The target was a response regulator transcription factor from Streptomyces, possibly a single domain of it.

Target sequence: MRVLLIEDDDRVAGPLAEGLSRFGFVVEHARTGAAGLAAPEPEMVLLDLGLPDMDGIDVCRDLRGRSDVPIIMITARDDELDRVVGLELGADDYLSKPFGVRELVARIRAVTRRTRHSIAAAGAAGPRSSGSVGR

Starting minibinder sequence: GLEELIEEFSYLIEEFKSGDSKEKKKLAEKIEKVFKELKKKADELIEEEEKKNGKKAGALEDILDDAFDAYLYVILFDSSEEEEEQ

Here is the predicted structure of the unmutated complex.
Amino acid sequence: MRVLLIEDDDRVAGPLAEGLSRFGFVVEHARTGAAGLAAPEPEMVLLDLGLPDMDGIDVCRDLRGRSDVPIIMITARDDELDRVVGLELGADDYLSKPFGVRELVARIRAVTRRTRHSIAAAGAAGPRSSGSVGR
Amino acid sequence: GLEELIEEFSYLIEEFKSGDSKEKKKLAEKIEKVFKELKKKADELIEEEEKKNGKKAGALEDILDDAFDAYLYVILFDSSEEEEEQ
Repeated sequence: MRVLLIEDDDRVAGPLAEGLSRFGFVVEHARTGAAGLAAPEPEMVLLDLGLPDMDGIDVCRDLRGRSDVPIIMITARDDELDRVVGLELGADDYLSKPFGVRELVARIRAVTRRTRHSIAAAGAAGPRSSGSVGR
Repeated sequence: GLEELIEEFSYLIEEFKSGDSKEKKKLAEKIEKVFKELKKKADELIEEEEKKNGKKAGALEDILDDAFDAYLYVILFDSSEEEEEQ
């Protein structure tokens, strides 16, 4: 799965990307909001709100306006307002620092399962079969 | 060896989680240094085991997974402290 990591701090981006790669993700790193918005469309976006060039909320708004790509916002802020605003703009999840690789992987898998809702009609067969979960 | 690095890393992680914020900056620097040595040694041993037996070194892989998990937590905490500078 191709993941775009929008994160300005290389000390964070390196271990994060390598940790995710151990679970089979291919991580591309953008150091700025502008670079992230210019990148080829990924299958998943991890968006750090603390970007040097743009408000991360504005990056989220732009990404959502152009595609349905899954977005997890990452921030040091534990502010309910920022969480609510981000989710209202269409972020799929919101994760406060600090966290471990395993939690991030679990959230990525949960979000991509929900947004992959390729078969909402298959959900009529009941929850015990595969199909759209979380839709 | 690897066991000594694992013990030192684990000790530093425990100290990090229990220490106050002023000490956490120095602990994070030590943790990063030990993590890099631990990863290098584990990667070497994993490669040797795969060459010898042609299979994954599951216990060594689990050690790395745990180390990355703990290390990311530390780096993210340290990064967020810089944003909230007092």

All structures and binding outcomes here came from prediction, and none was measured.

The first trial made L76F and D78E on the binder, and predicted binding went down against the baseline, at this point the starting design. F76 met the same target residues as the leucine had: V12, K97, P98 and F99. The longer E78 only grazed the target's R11, where D78 had formed a salt bridge. Elsewhere, binder D69 gained a salt bridge to R102 and binder F77 lost contact with P98. The lost bridge or the bulkier ring could have been responsible, and neither mutation was kept.

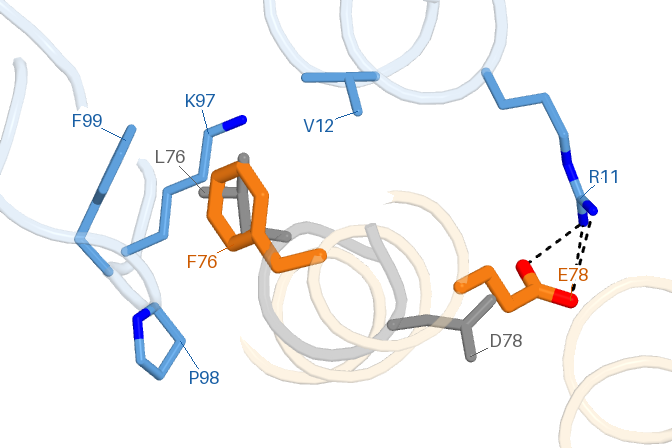
L76F and D78E with target R11, V12, K97, P98 and F99, with old side chains in gray, new ones in orange and target residues in blue. Only one of the repeated predictions is pictured each time, with dashes for its possible hydrogen bonds; only those that persist from model to model count as bonds in the text.

With L72V in place, the binder outperformed the baseline in the prediction. L72, on the binder's third helix, had rested against the target's L16, F99 and V101. Valine kept L16 and V101 and traded F99 for P15. The shorter side chain may have let the helix sit more comfortably on this hydrophobic patch. L72V became part of the baseline.

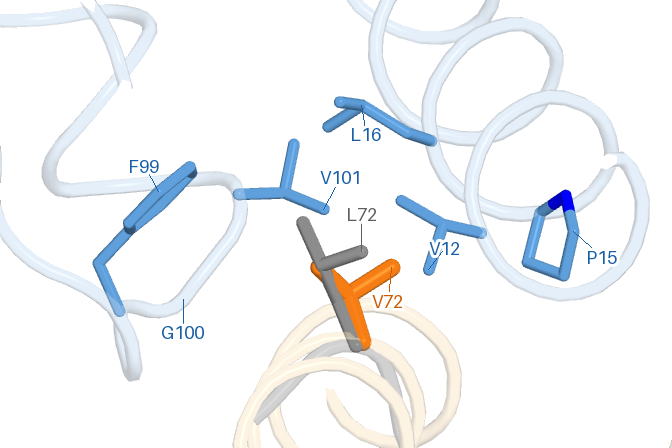
L72V among target V12, P15, L16, F99, G100 and V101.

In silico, F68T lowered affinity for the target. The phenylalanine had lain across the target's E18, G19 and R22, whereas threonine only brushed G19 and R22. Glycine leaves an open spot on a helix that a broad ring can cover, and threonine was probably too small to do so. F68 stayed.

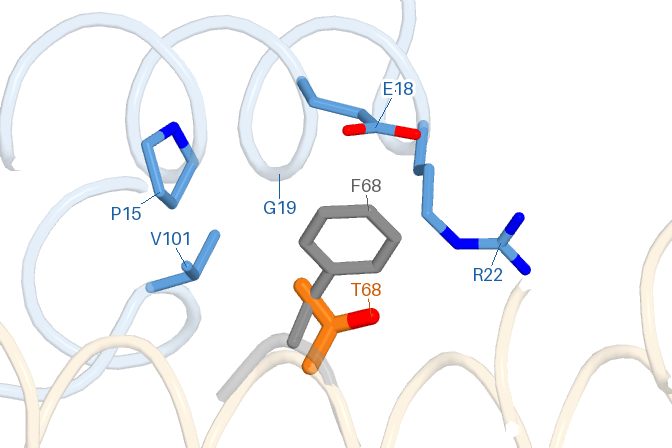
F68T beside target P15, E18, G19, R22 and V101.

In the V72W variant, the binder's predicted hold on the target was far weaker. Valine had fitted against the target's P15, L16 and V101, but with tryptophan the complex could not be modelled reliably, so there were no new contacts to read. Together with the gain from shortening leucine, this suggested a site with little spare room. V72 was retained.

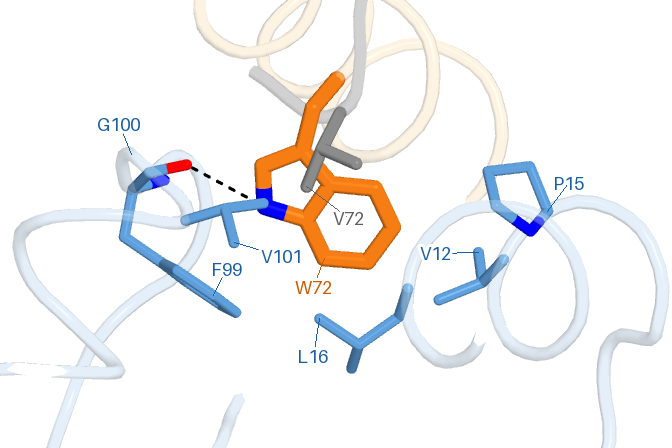
V72W with target V12, P15, L16, F99, G100 and V101.

With E82S installed, the design was predicted to be a roughly equivalent binder. E82 had formed a salt bridge with the target's R11, and serine made no lasting contact. The bridge apparently added little, perhaps because binder D78 could also pair with that arginine. The baseline did not change.

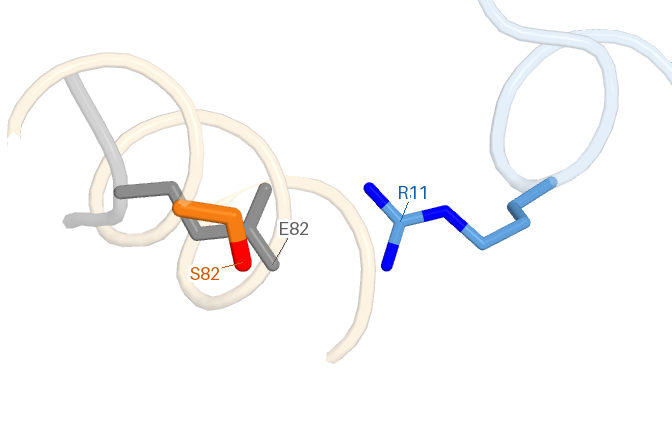
E82S near target R11.

S79Q on the binder brought predicted binding up from the baseline. Serine had only just reached the target's D9, V12 and K97. Glutamine hydrogen-bonded to E7 and K97 and leaned against V12. Its extra length probably bridged the gap, with an amide that could donate a hydrogen bond to the acid and accept one from the lysine. S79Q was carried forward.

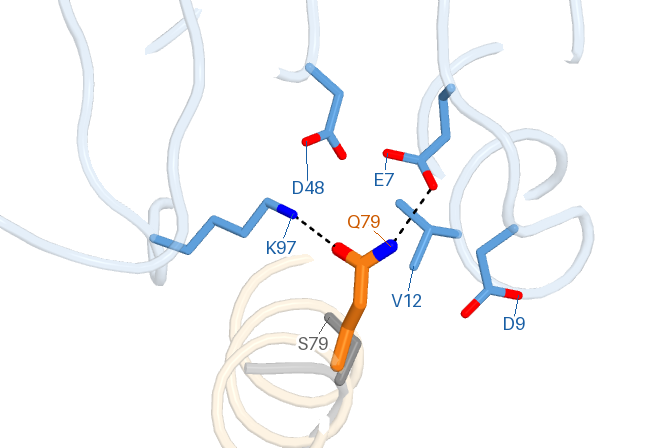
S79Q with target E7, D9, V12, D48 and K97.

With E84V in place, the modelled binder about matched the baseline. Near the binder's C-terminus, E84 had made only a glancing contact with the target's R77, and valine settled against the target's A76 instead. This small nonpolar contact at the edge of the site seemed to count for little, and it was not adopted.

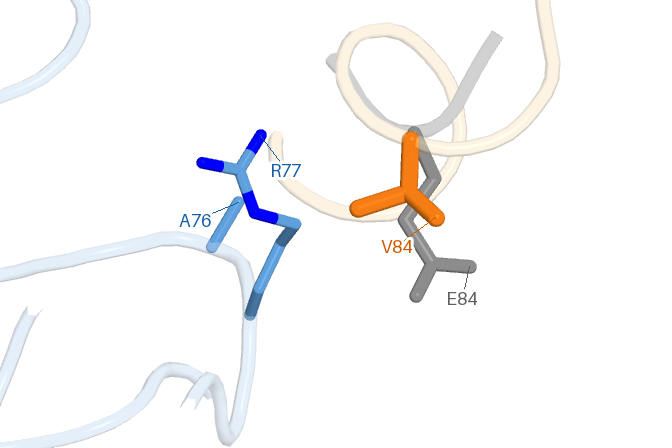
E84V beside target A76 and R77.

In silico, L64Q and E82Y together reduced affinity. L64 had lain along the target's R22, and glutamine kept that contact while adding a hydrogen bond. Y82 found no steady partner, giving up both the salt bridge to R11 and an unfavorable closeness to the target's D9. Since E82S had lost the same bridge at no clear cost, suspicion fell on the polar residue at 64 or the bulk at 82, but the trial could not separate them. Both were dropped.

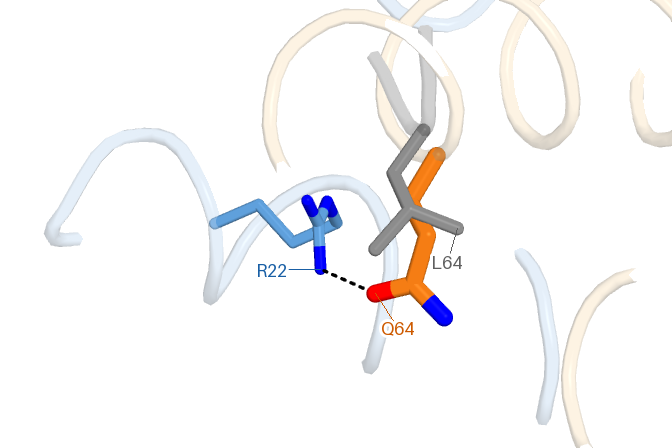
L64Q next to target R22.

In the Y71F variant, the computed hold on the target was essentially unchanged. Both rings rested on the target's P15, which suggested that the ring supplied the contact and the hydroxyl was dispensable. The baseline kept Y71.

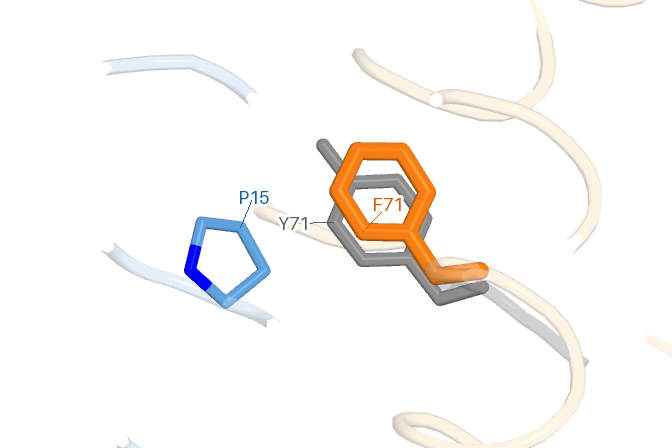
Y71F against target P15.

With D69I installed, the design was predicted to be a far inferior binder. D69 had sat against the target's G100 and R102 and hydrogen-bonded to the backbone of V101 and R102. The isoleucine variant gave no trustworthy binding arrangement. Those target residues begin a helix, where exposed backbone NH groups suit a carboxylate, and isoleucine would have left them without a partner. The mutation was discarded.

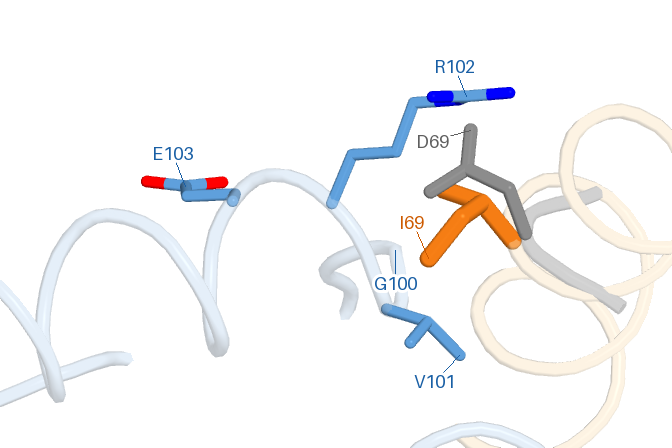
D69I, with the variant overlaid on the baseline's pose, beside target G100, V101, R102 and E103.

D69T on the binder sent predicted binding far below the baseline. Threonine still touched the target's G100 and hydrogen-bonded to the backbone of R102, but it lost the bond to V101 and the packing against R102. A neutral hydroxyl appeared to be a poor substitute for a charged carboxylate at the start of this helix. Both replacements tried at 69 were also branched near the backbone, so shape may have contributed. D69 remained.

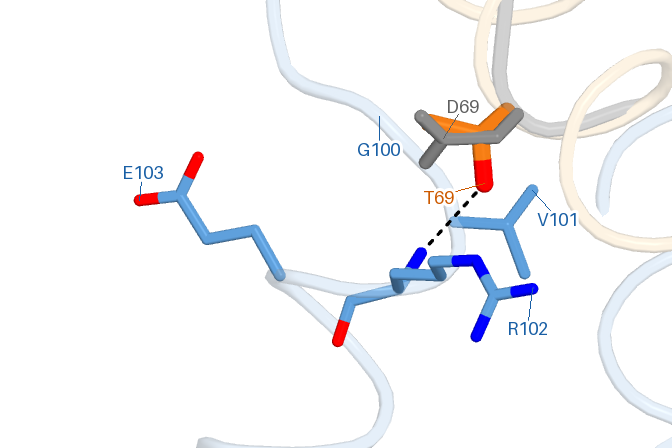
D69T beside target G100, V101, R102 and E103.

With D62Y and Y73E in place, the binder underperformed the baseline in the prediction. Position 62 was barely within reach of the target's R102, before and after. E73 still lay against the target's P98 and F99, as the tyrosine had, so the contacts alone did not explain the drop. Replacing a ring with a charge on that nonpolar surface was a plausible cost, though it was not tested alone. Neither mutation was kept.

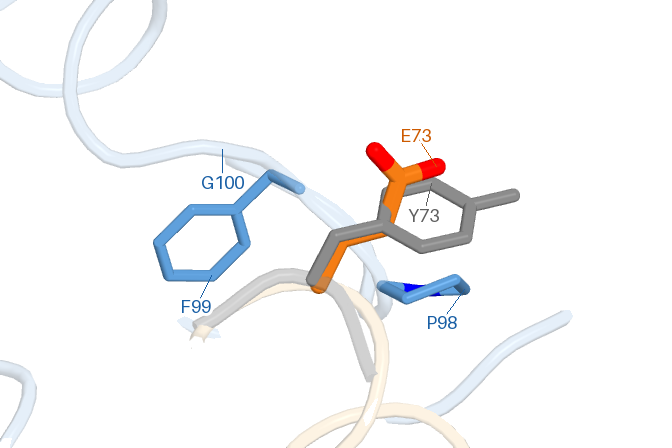
Y73E against target P98, F99 and G100.

In silico, I75L and E83R together raised affinity for the target. L75 covered the target's V12 and P15, just as isoleucine had. E83 had touched the target's A76 and paired with K97, but it also sat near the acidic D48. Arginine formed salt bridges with the target's E7, D8 and D48, at the price of lying close to the positive K97. Matching this acidic cluster was the likelier source of the gain, although a contribution from I75L could not be excluded. Both mutations entered the baseline.

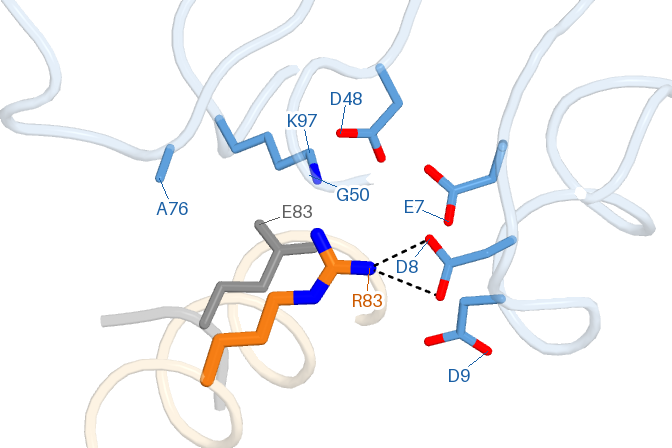
E83R among target E7, D8, D9, D48, G50, A76 and K97.

In the D62S variant, the binder's predicted hold stayed about the same. Aspartate and serine alike only skimmed the target's R102, so the charge at 62 seemed unnecessary. This pointed further toward Y73E as the cause of the earlier drop, though serine could not show whether a bulky tyrosine was harmless here. D62 was left in place.

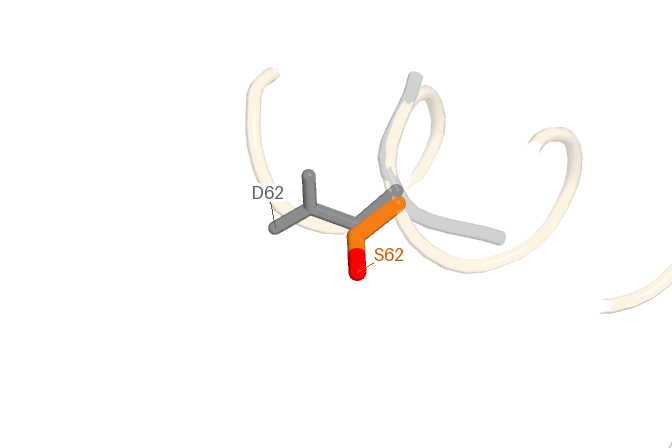
D62S, with no target residue near enough to be drawn.

With L76T and S80A installed, the design was computed to be a roughly equivalent binder. Threonine gave up the leucine's contacts with the target's V12 and P98, kept K97 and F99, and added a hydrogen bond to the F99 backbone. A80 rested on the target's K97, which serine had hardly reached. Elsewhere, binder V72 picked up G100 and binder R83 picked up G50, while binder Q79 lost a hydrogen bond to D9. The gains and losses may have cancelled, and the baseline stood.

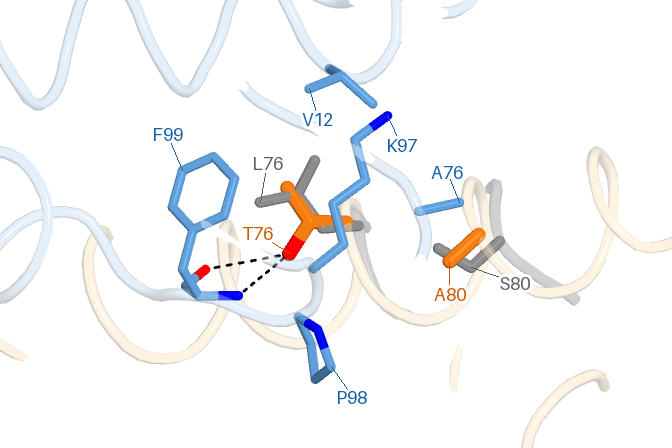
L76T and S80A with target V12, A76, K97, P98 and F99.

D65N on the binder left predicted binding about level with the baseline. The salt bridge to the target's R22 became a hydrogen bond, and contact with F23 persisted. Binder D43 also no longer sat near the target's like-charged E18. A neutral polar partner seemed sufficient at 65, perhaps because binder E61 also offered R22 an acid. The mutation was not carried forward.

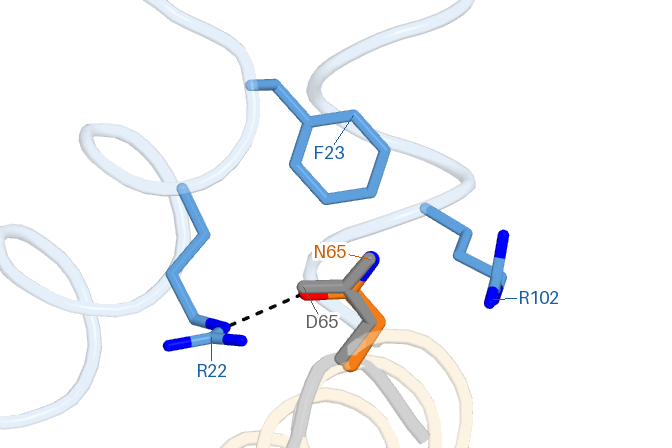
D65N with target R22, F23 and R102.

With L64Y in place, the modelled binder fell far short of the baseline. Tyrosine still lay against the target's R22, but binder E61 lost its backbone hydrogen bond with R22, and binder D78 lost its salt bridge to R11, well along the helix. Losses so far apart suggested that the larger ring had shifted how the whole helix was seated. L64 was kept.

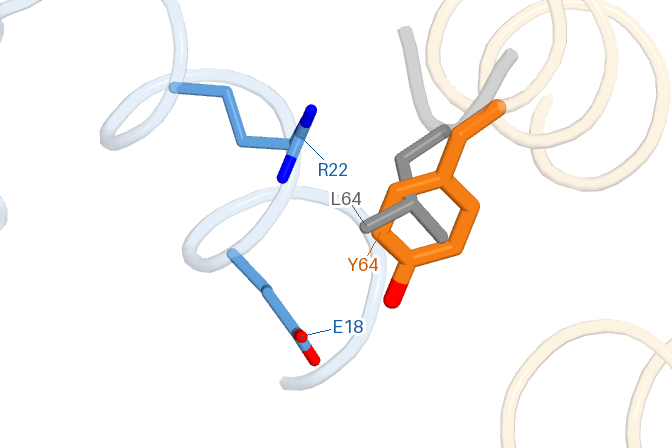
L64Y beside target E18 and R22.

The best design overall carried L72V, I75L, S79Q and E83R. It was predicted to bind far better than the starting design, with a confidently modelled interface.

Final sequence: GLEELIEEFSYLIEEFKSGDSKEKKKLAEKIEKVFKELKKKADELIEEEEKKNGKKAGALEDILDDAFDAYVYVLLFDQSEEREEQ

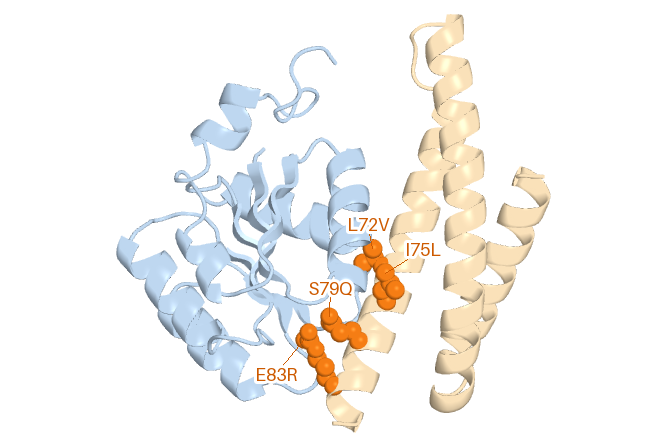
The final complex, with the target in pale blue, the binder in pale orange and the side chains that differ from the start as orange spheres.

For this target, the predictions favored an interface carried by the binder's third helix, with a closely fitted nonpolar middle. That meant a compact valine at 72 against the target's P15, L16 and V101, a broad ring at 68 over G19, and leucine at 64 along R22. Rings at binder positions 71 and 73 and leucines at 75 and 76 covered the target's V12, P15, P98 and F99. Among the polar contacts, the clearest requirement was aspartate at 69, facing the backbone of the target's V101 and R102. Toward the binder's C-terminus, the models favored glutamine at 79 to reach the target's E7 and K97, and probably arginine at 83 to meet E7, D8 and D48.

The predictions argued most strongly against tryptophan at binder position 72, tyrosine at 64, and isoleucine or threonine at 69. They also disfavored shrinking 68 to threonine and, less certainly, placing an acid at 73 or enlarging 76 and 78 together. Binder positions 62, 65, 82 and 84 each tolerated the loss of an acid, so a salt bridge in the model was not by itself evidence that a residue mattered.